The target was a glutaredoxin from Desulfobotulus, a member of a family of small thiol-disulfide redox proteins. The binding site combined a helical stretch rich in glutamate and aliphatic side chains with neighbouring strands and loops. The binder was a nanobody, numbered here sequentially along its chain. All structures and effects on binding came from computer models of the complex, and none was measured.

Target sequence: MKGTDQNKSDQNKSDTVTLYSLSTCSHCKSTKQLLNECSVAYSFTDVDMLDQEERALILKELRELNPRCSFPTIVINDRVIVGFRENEIREALGL

Starting nanobody: QVQLVESGGGLVQPGRSLRLSCAASGYNISPLSTAWYRQAPGKQRELVASIWLGNKIDYADSVKGRFTISRDNGKNTVYLQMNSLKPEDTAVYYCNVGRGDYWGQGTQVTVSS

The predicted pose of the binder on its target:
Amino acid sequence: MKGTDQNKSDQNKSDTVTLYSLSTCSHCKSTKQLLNECSVAYSFTDVDMLDQEERALILKELRELNPRCSFPTIVINDRVIVGFRENEIREALGL
Amino acid sequence: QVQLVESGGGLVQPGRSLRLSCAASGYNISPLSTAWYRQAPGKQRELVASIWLGNKIDYADSVKGRFTISRDNGKNTVYLQMNSLKPEDTAVYYCNVGRGDYWGQGTQVTVSS
């Protein structure tokens, strides 16, 4: 039933970080690990853990952001990064 | 399924403020686009403020600088802070989630002396 998790509310108003992921995807796990190690507040949605209706809603919107609808897709403020691109993620976060 | 319940509307004098709330139940709305629309009598429904996917925030020109959209993911709630209200802001305000998939019932805002 759980496919969406809130990793602490966004108390840090300098960045808003949202991760679209699959629970079993290695690049998604690497992305979560990087964010956790850097103490970045973020929210994530493991799309494969959602029921069919909720997954369809999210995929419909995600396709507007990332036409390939691939994972991970991370949104840092207004910047979209597709895939585990560590250097780009660090740059977007000022790390 | 998402159910949306708006609150905070009412009758206020010009220049005053109101804060609208849209409480969502069912799905978590944090990974979805959220928006406020309004519809005055005899007019088409128009976008007022939105938080699109990608955290892009848009405002209608007529409300920029006066209205602020925000979201509290912990409460699964979207807000619209409306300052410096004008008679032309009089409308039914609707909460929208999922780019048109879910709508609230609407809350009336009337700005009148």

In the starting model, the nanobody's CDR1 and CDR3 loops lay against the target's helical stretch from Glu53 to Glu61, while CDR2 reached toward its Tyr20, Leu65 and Asn77. Each variant was built from, and compared with, the best design so far, called the working design.

The combination G54M, N55S and R99K was predicted to diminish binding. In CDR2, Gly54 had only grazed the target and Asn55 had hydrogen-bonded to the backbone of target Asn77, while Arg99 in CDR3 had rested on target Glu61. Serine may have been too short to keep that bond, but the variant could not be placed reliably, so its new contacts were unknown.

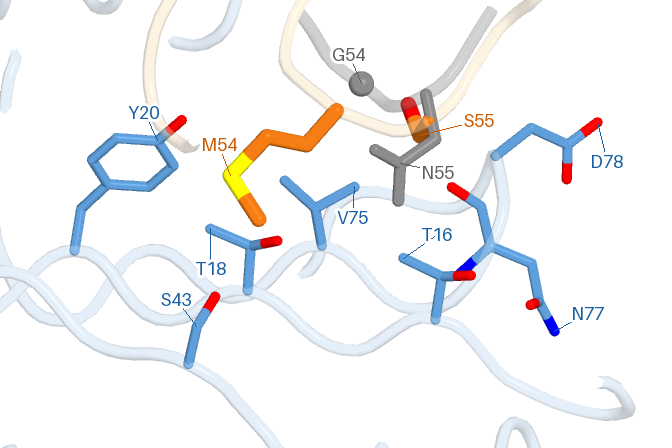
G54M and N55S are overlaid on the earlier pose near target Val75, Asn77 and Asp78, with old side chains gray, new ones orange and target residues blue. Here and below, any dashes link polar atoms that lie close in one sampled model; the discussion ignores those that don't recur across predictions.

With S33V, G54R and Y102R, predicted binding fell sharply. The nanobody's Ser33 had hydrogen-bonded to target Glu61, and its Tyr102 had bonded to target Glu53 while covering Leu57. Valine has no hydroxyl and arginine no aromatic ring, so either loss could have contributed. No dependable pose emerged.

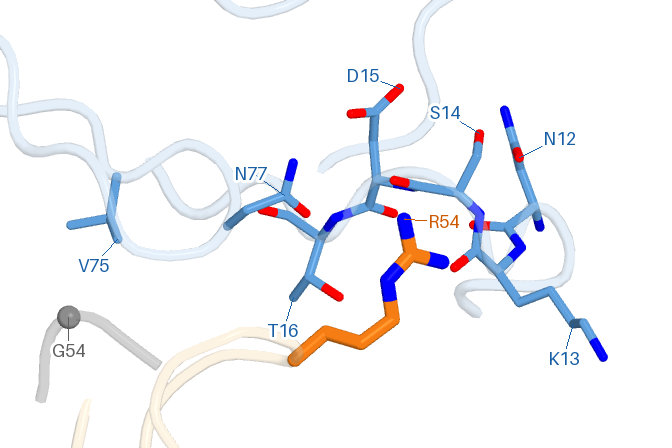
G54R is overlaid on the earlier pose near target Ser14, Thr16 and Asn77.

S33I, N55Y and Y102G were likewise predicted to diminish binding greatly. Together they removed the side chains that had bonded to target Glu61, Asn77 and Glu53, and glycine offered nothing to cover Leu57. The model left the binding position uncertain.

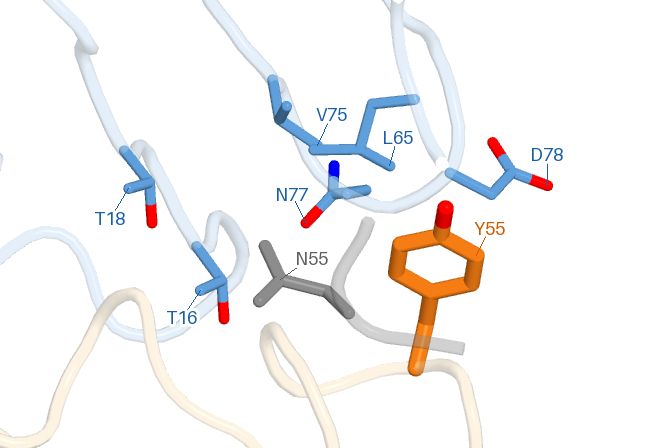
N55Y is shown with target Thr16, Val75, Asn77 and Asp78.

A variant carrying L32F, G54W and R99H had weaker predicted binding. Leu32 in CDR1 had fitted against target Leu57, Ile58 and Glu61, where a rigid ring might sit less comfortably, and histidine lacks arginine's reach toward Glu61. Without a trustworthy pose, the three effects could not be separated.

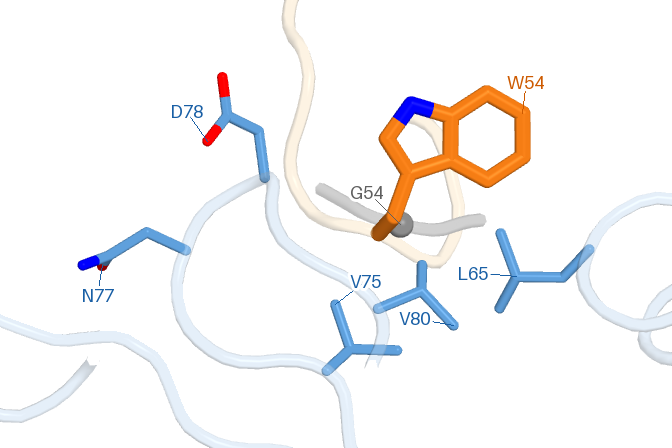
G54W is overlaid on the earlier pose beside target Leu65, Val75 and Asp78.

Y27E, on its own, was predicted to diminish binding severely. Tyr27 in CDR1 had hydrogen-bonded to target Asp51 and Glu53 and had also lain against Glu54 and Leu57. The variant found no reliable placement, plausibly because glutamate both removed the ring and brought a negative charge into an acidic cluster.

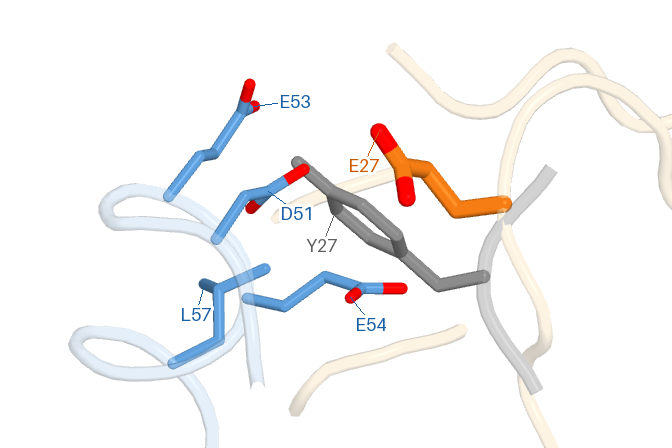
Y27E is shown with target Asp51, Glu53, Glu54 and Leu57.

Combining Y27R, S33Q and G98I produced a large drop in predicted binding, with no clear pose. Arginine should complement the acids around nanobody position 27, but it could not save this combination. The variant also replaced the nanobody's Ser33 and added bulk at Gly98, a CDR3 residue that had skimmed target Lys60 and Glu61.

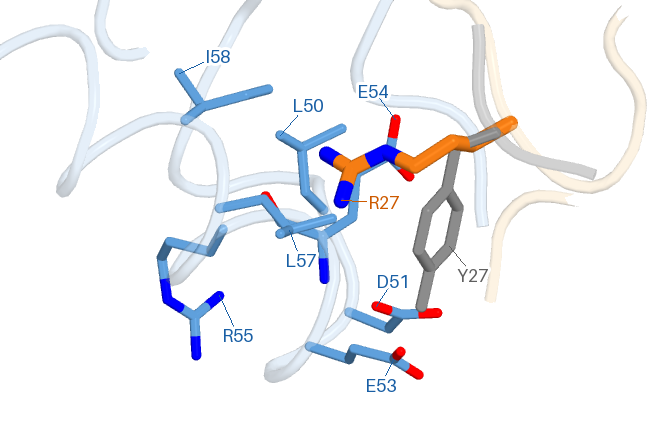
Y27R is overlaid on the earlier pose among target Asp51, Glu53, Glu54 and Leu57.

For P31M, G54F and D101Q, the prediction was much weaker binding. Pro31 in CDR1 had nestled against target Tyr20 and Ile58, and Asp101 in CDR3 had formed a salt bridge with target Lys60. Neutral glutamine cannot keep that charge pairing, which was one possible cause, although the new pose was too uncertain to check.

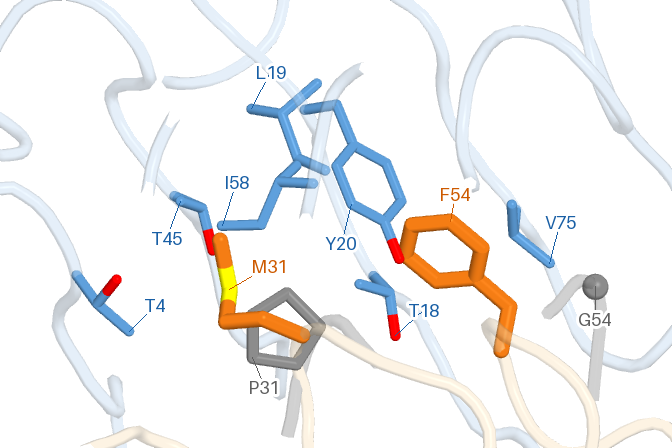
P31M and G54F are overlaid on the earlier pose near target Thr18, Tyr20, Ile58 and Val75.

W52F left predicted binding essentially unchanged. Neither tryptophan nor phenylalanine at this CDR2 position made a consistent contact with the target, so there was apparently little to gain or lose. The substitution was not kept.

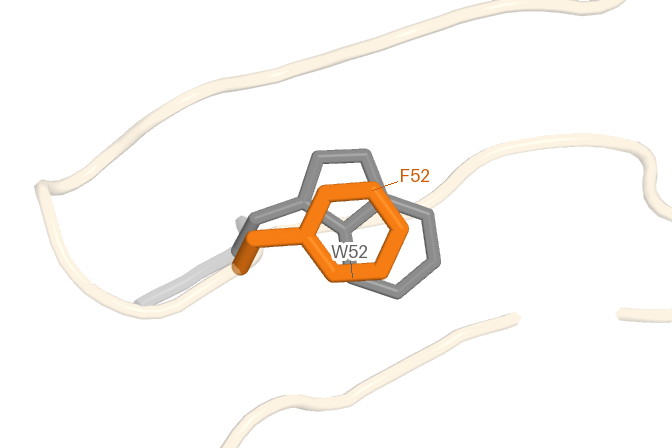
W52F is shown with no target residue close enough to draw.

The single substitution N55D was predicted to diminish binding, and the pose became uncertain. Aspartate resembles asparagine in shape but cannot donate a side-chain hydrogen bond. It probably gave up the link to the backbone of target Asn77 while placing a negative charge near target Asp78.

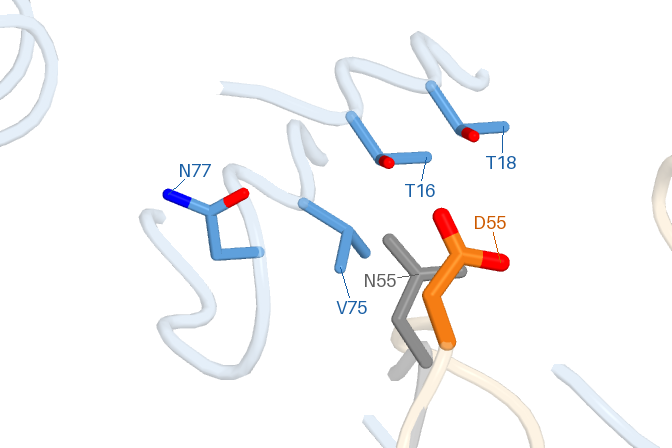
N55D is overlaid on the earlier pose beside target Thr16, Val75 and Asn77.

Predicted binding dropped steeply with L32F, L53G and D101L. Leu53 in CDR2 had contacted target Tyr20, Glu61 and Leu65, and glycine removed that nonpolar surface. The variant also altered the nanobody's contact with target Leu57 and Ile58 and discarded the charge that had paired with Lys60. It yielded no credible pose.

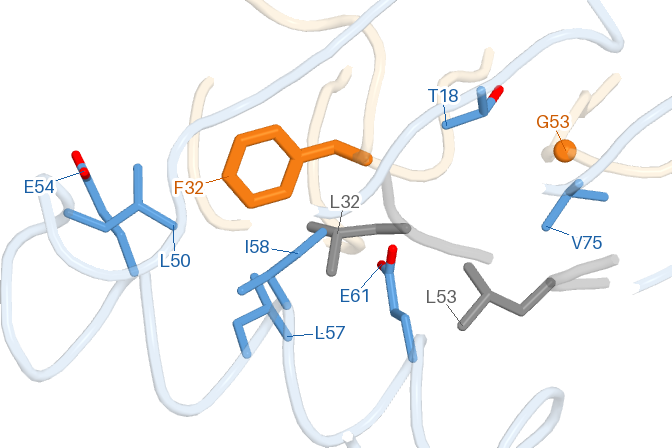
L32F and L53G are shown with target Leu57, Ile58, Glu61 and Val75.

L32Y, L53P and R99Y together were predicted to diminish binding substantially. All three original side chains had touched target Glu61. Two bulky rings may have crowded that area, and proline may have distorted CDR2, but the modelled placement was too doubtful to tell.

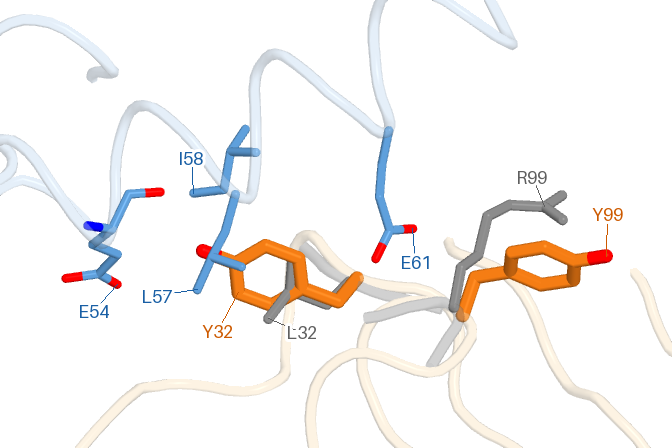
R99Y and L32Y are overlaid on the earlier pose near target Leu57, Ile58 and Glu61.

The set Y27N, S33G and Y102N also gave far weaker predicted binding and an unresolved pose. Both nanobody tyrosines had bonded to target Glu53 while covering Leu57. Asparagine is polar but much shorter, so it probably could not do both jobs, and glycine removed the hydroxyl that had served Glu61.

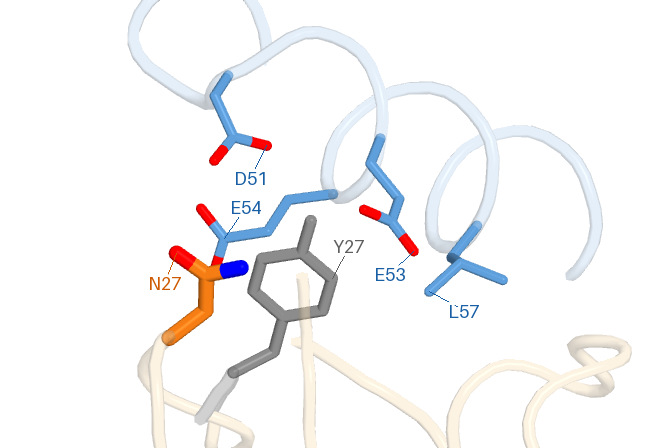
Y27N is shown with target Asp51, Glu53, Glu54 and Leu57.

P31E, S33Y and L53M brought a large predicted loss. Glutamate put a charge where proline had met target Tyr20 and Ile58, and tyrosine needed far more room than serine beside target Glu61. Either might have outweighed the milder exchange of leucine for methionine, though no firm pose was available to show it.

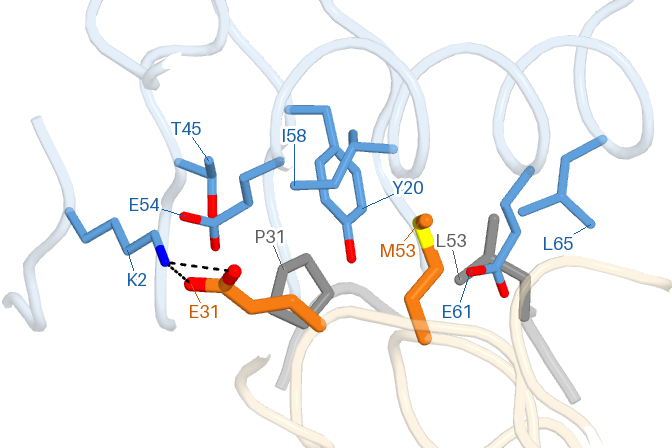
L53M and P31E are shown with target Tyr20, Ile58, Glu61 and Leu65.

With S30N, G98L and Y102T, binding was predicted to diminish markedly. The nanobody's Ser30 had only brushed target Thr4 and Gln6, and Gly98 had also made little contact. Losing the reach of Tyr102 to target Glu53 and Leu57 was a plausible cause, as was stiffening CDR3, but the pose again remained uncertain.

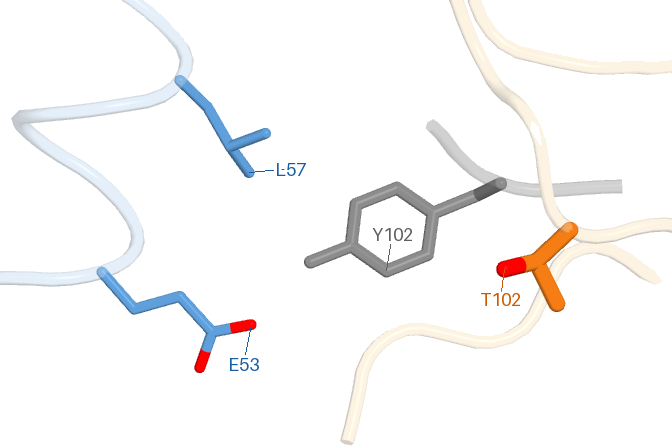
Y102T is overlaid on the earlier pose beside target Glu53 and Leu57.

G54I was predicted to boost binding. Where glycine had scarcely reached the target, isoleucine packed against Leu65 and Asp78, apparently filling unused space. Elsewhere, the nanobody's Arg99 gained salt bridges to target Glu61 and Glu64 and a backbone hydrogen bond with Lys60, while its Asn28, Leu32 and Asp101 gave up some packing. Earlier substitutions at position 54 had all come with other changes, so their losses had not shown that glycine was needed. This variant became the working design.

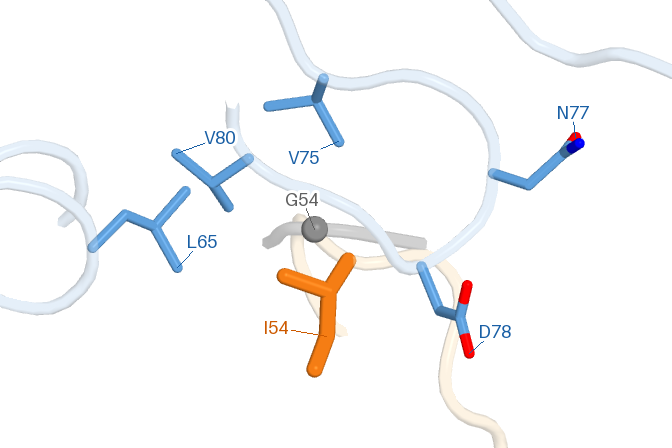
G54I is shown with target Leu65, Val75, Asn77 and Asp78.

Adding P31F, S33K and N55R was predicted to boost binding further, and the nanobody shifted on the target. Phe31 kept proline's contacts with target Tyr20 and Ile58 and spread across Thr18, Ser43, Phe44 and Thr45, a strand surface suited to a broad ring. Arg55 exchanged the bond to the backbone of target Asn77 for one to that of Ser14. Lys33, despite its complementary charge, made only slight contact with target Glu61 and lost serine's hydrogen bonds.

In the shifted pose, the nanobody's Val2 engaged target Glu53 and Leu57, while its Leu53, Ile54 and Arg99 shed some contacts. The wider packing of Phe31 was an appealing explanation for the gain, but no variant isolated it. All three substitutions entered the working design.

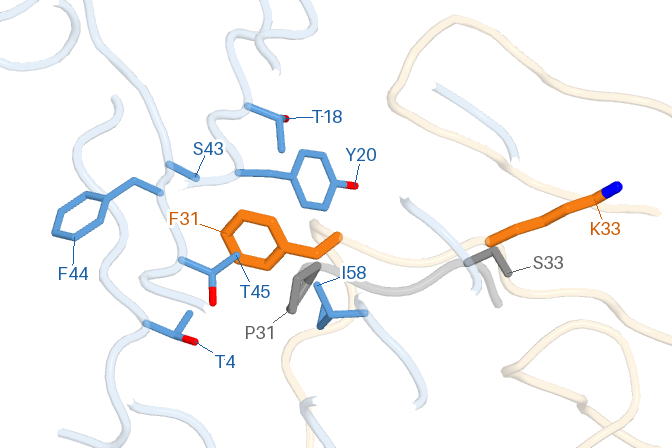
P31F and S33K are shown with target Thr18, Tyr20, Phe44, Thr45 and Ile58.

W52F, made on this new background, was predicted to diminish binding strongly. The nanobody's Trp52 now packed against target Glu61 and Leu65 and hydrogen-bonded to Glu61. Phenylalanine kept the packing but lacks the ring nitrogen for that bond. Nanobody Val2 also lost its contacts, although Arg99 gained packing on target Lys60 and Glu61. A previously neutral substitution had probably become costly because the residue had moved into the interface, and it was set aside.

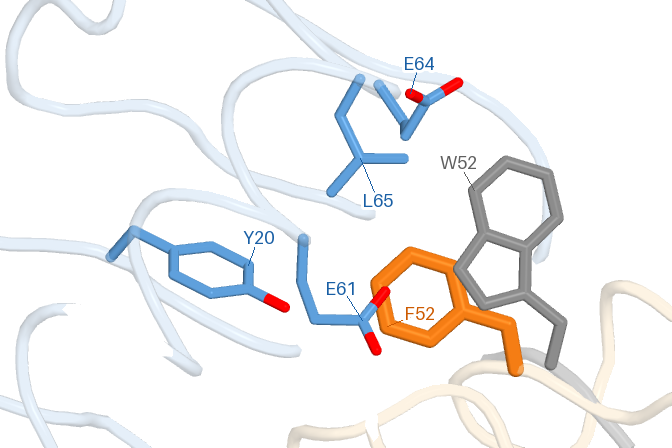
W52F is shown with target Tyr20, Glu61, Glu64 and Leu65.

W52F together with I54Y and K56F was predicted to boost binding. Phe52 again lacked the bond to target Glu61. However, where nanobody Lys56 had only skirted target Asp78, Phe56 packed against Leu65, Val75 and Asp78. Tyr54 kept the contact that isoleucine had by then made with target Thr16, but not the one with Asn77. The nanobody's Val2 again let go, while its Gln1 bonded through the backbone to target Glu53 and its Tyr27 regained Asp51.

Since W52F alone had been costly, one or both companion substitutions presumably compensated, with the new nonpolar packing of Phe56 the likelier source. All three were carried forward.

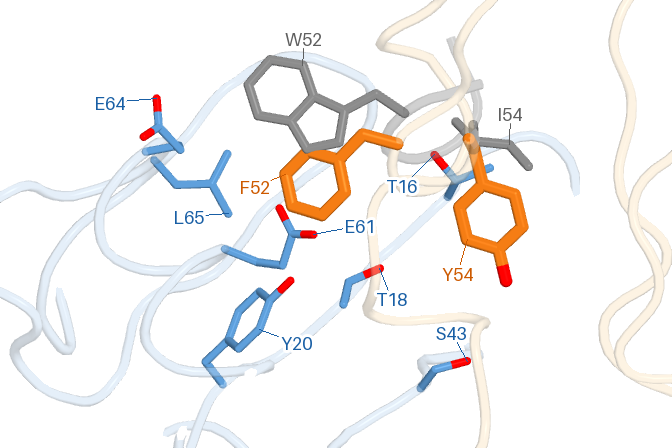
W52F and I54Y are shown with target Thr16, Tyr20, Glu61 and Leu65.

This design was the best overall, with a confidently modelled interface and far stronger predicted binding than the start. It carried P31F, S33K, W52F, G54Y, N55R and K56F.

Final nanobody: QVQLVESGGGLVQPGRSLRLSCAASGYNISFLKTAWYRQAPGKQRELVASIFLYRFIDYADSVKGRFTISRDNGKNTVYLQMNSLKPEDTAVYYCNVGRGDYWGQGTQVTVSS

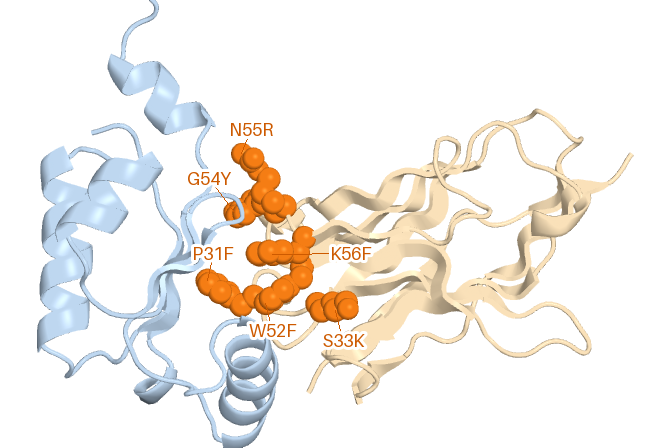
The whole final complex is shown with the target pale blue, the nanobody pale orange and the side chains that differ from the start as orange spheres.

On the target's helical side, the predictions favored nanobody tyrosines at 27 and 102, which could bond to the acids around Glu53 while covering Leu57. Only position 27 was tested alone. The best design also retained Leu32 against target Leu57 and Ile58, and matched charges by pairing Asp101 with target Lys60 and Arg99 with target Glu61.

Across the strands and nearby surface, the predictions favored combinations with broad nonpolar coverage: nanobody Phe31 over target Tyr20 and its neighbours, Leu53 on target Thr18 and Val75, and Phe56 on target Leu65 and Val75. A substantial side chain at nanobody position 54 and a hydrogen-bond donor at 55 suited the adjoining loops. The predictions argued against acidic side chains at 27 or 55, and against removing the donor at 52 without compensation once it had reached target Glu61.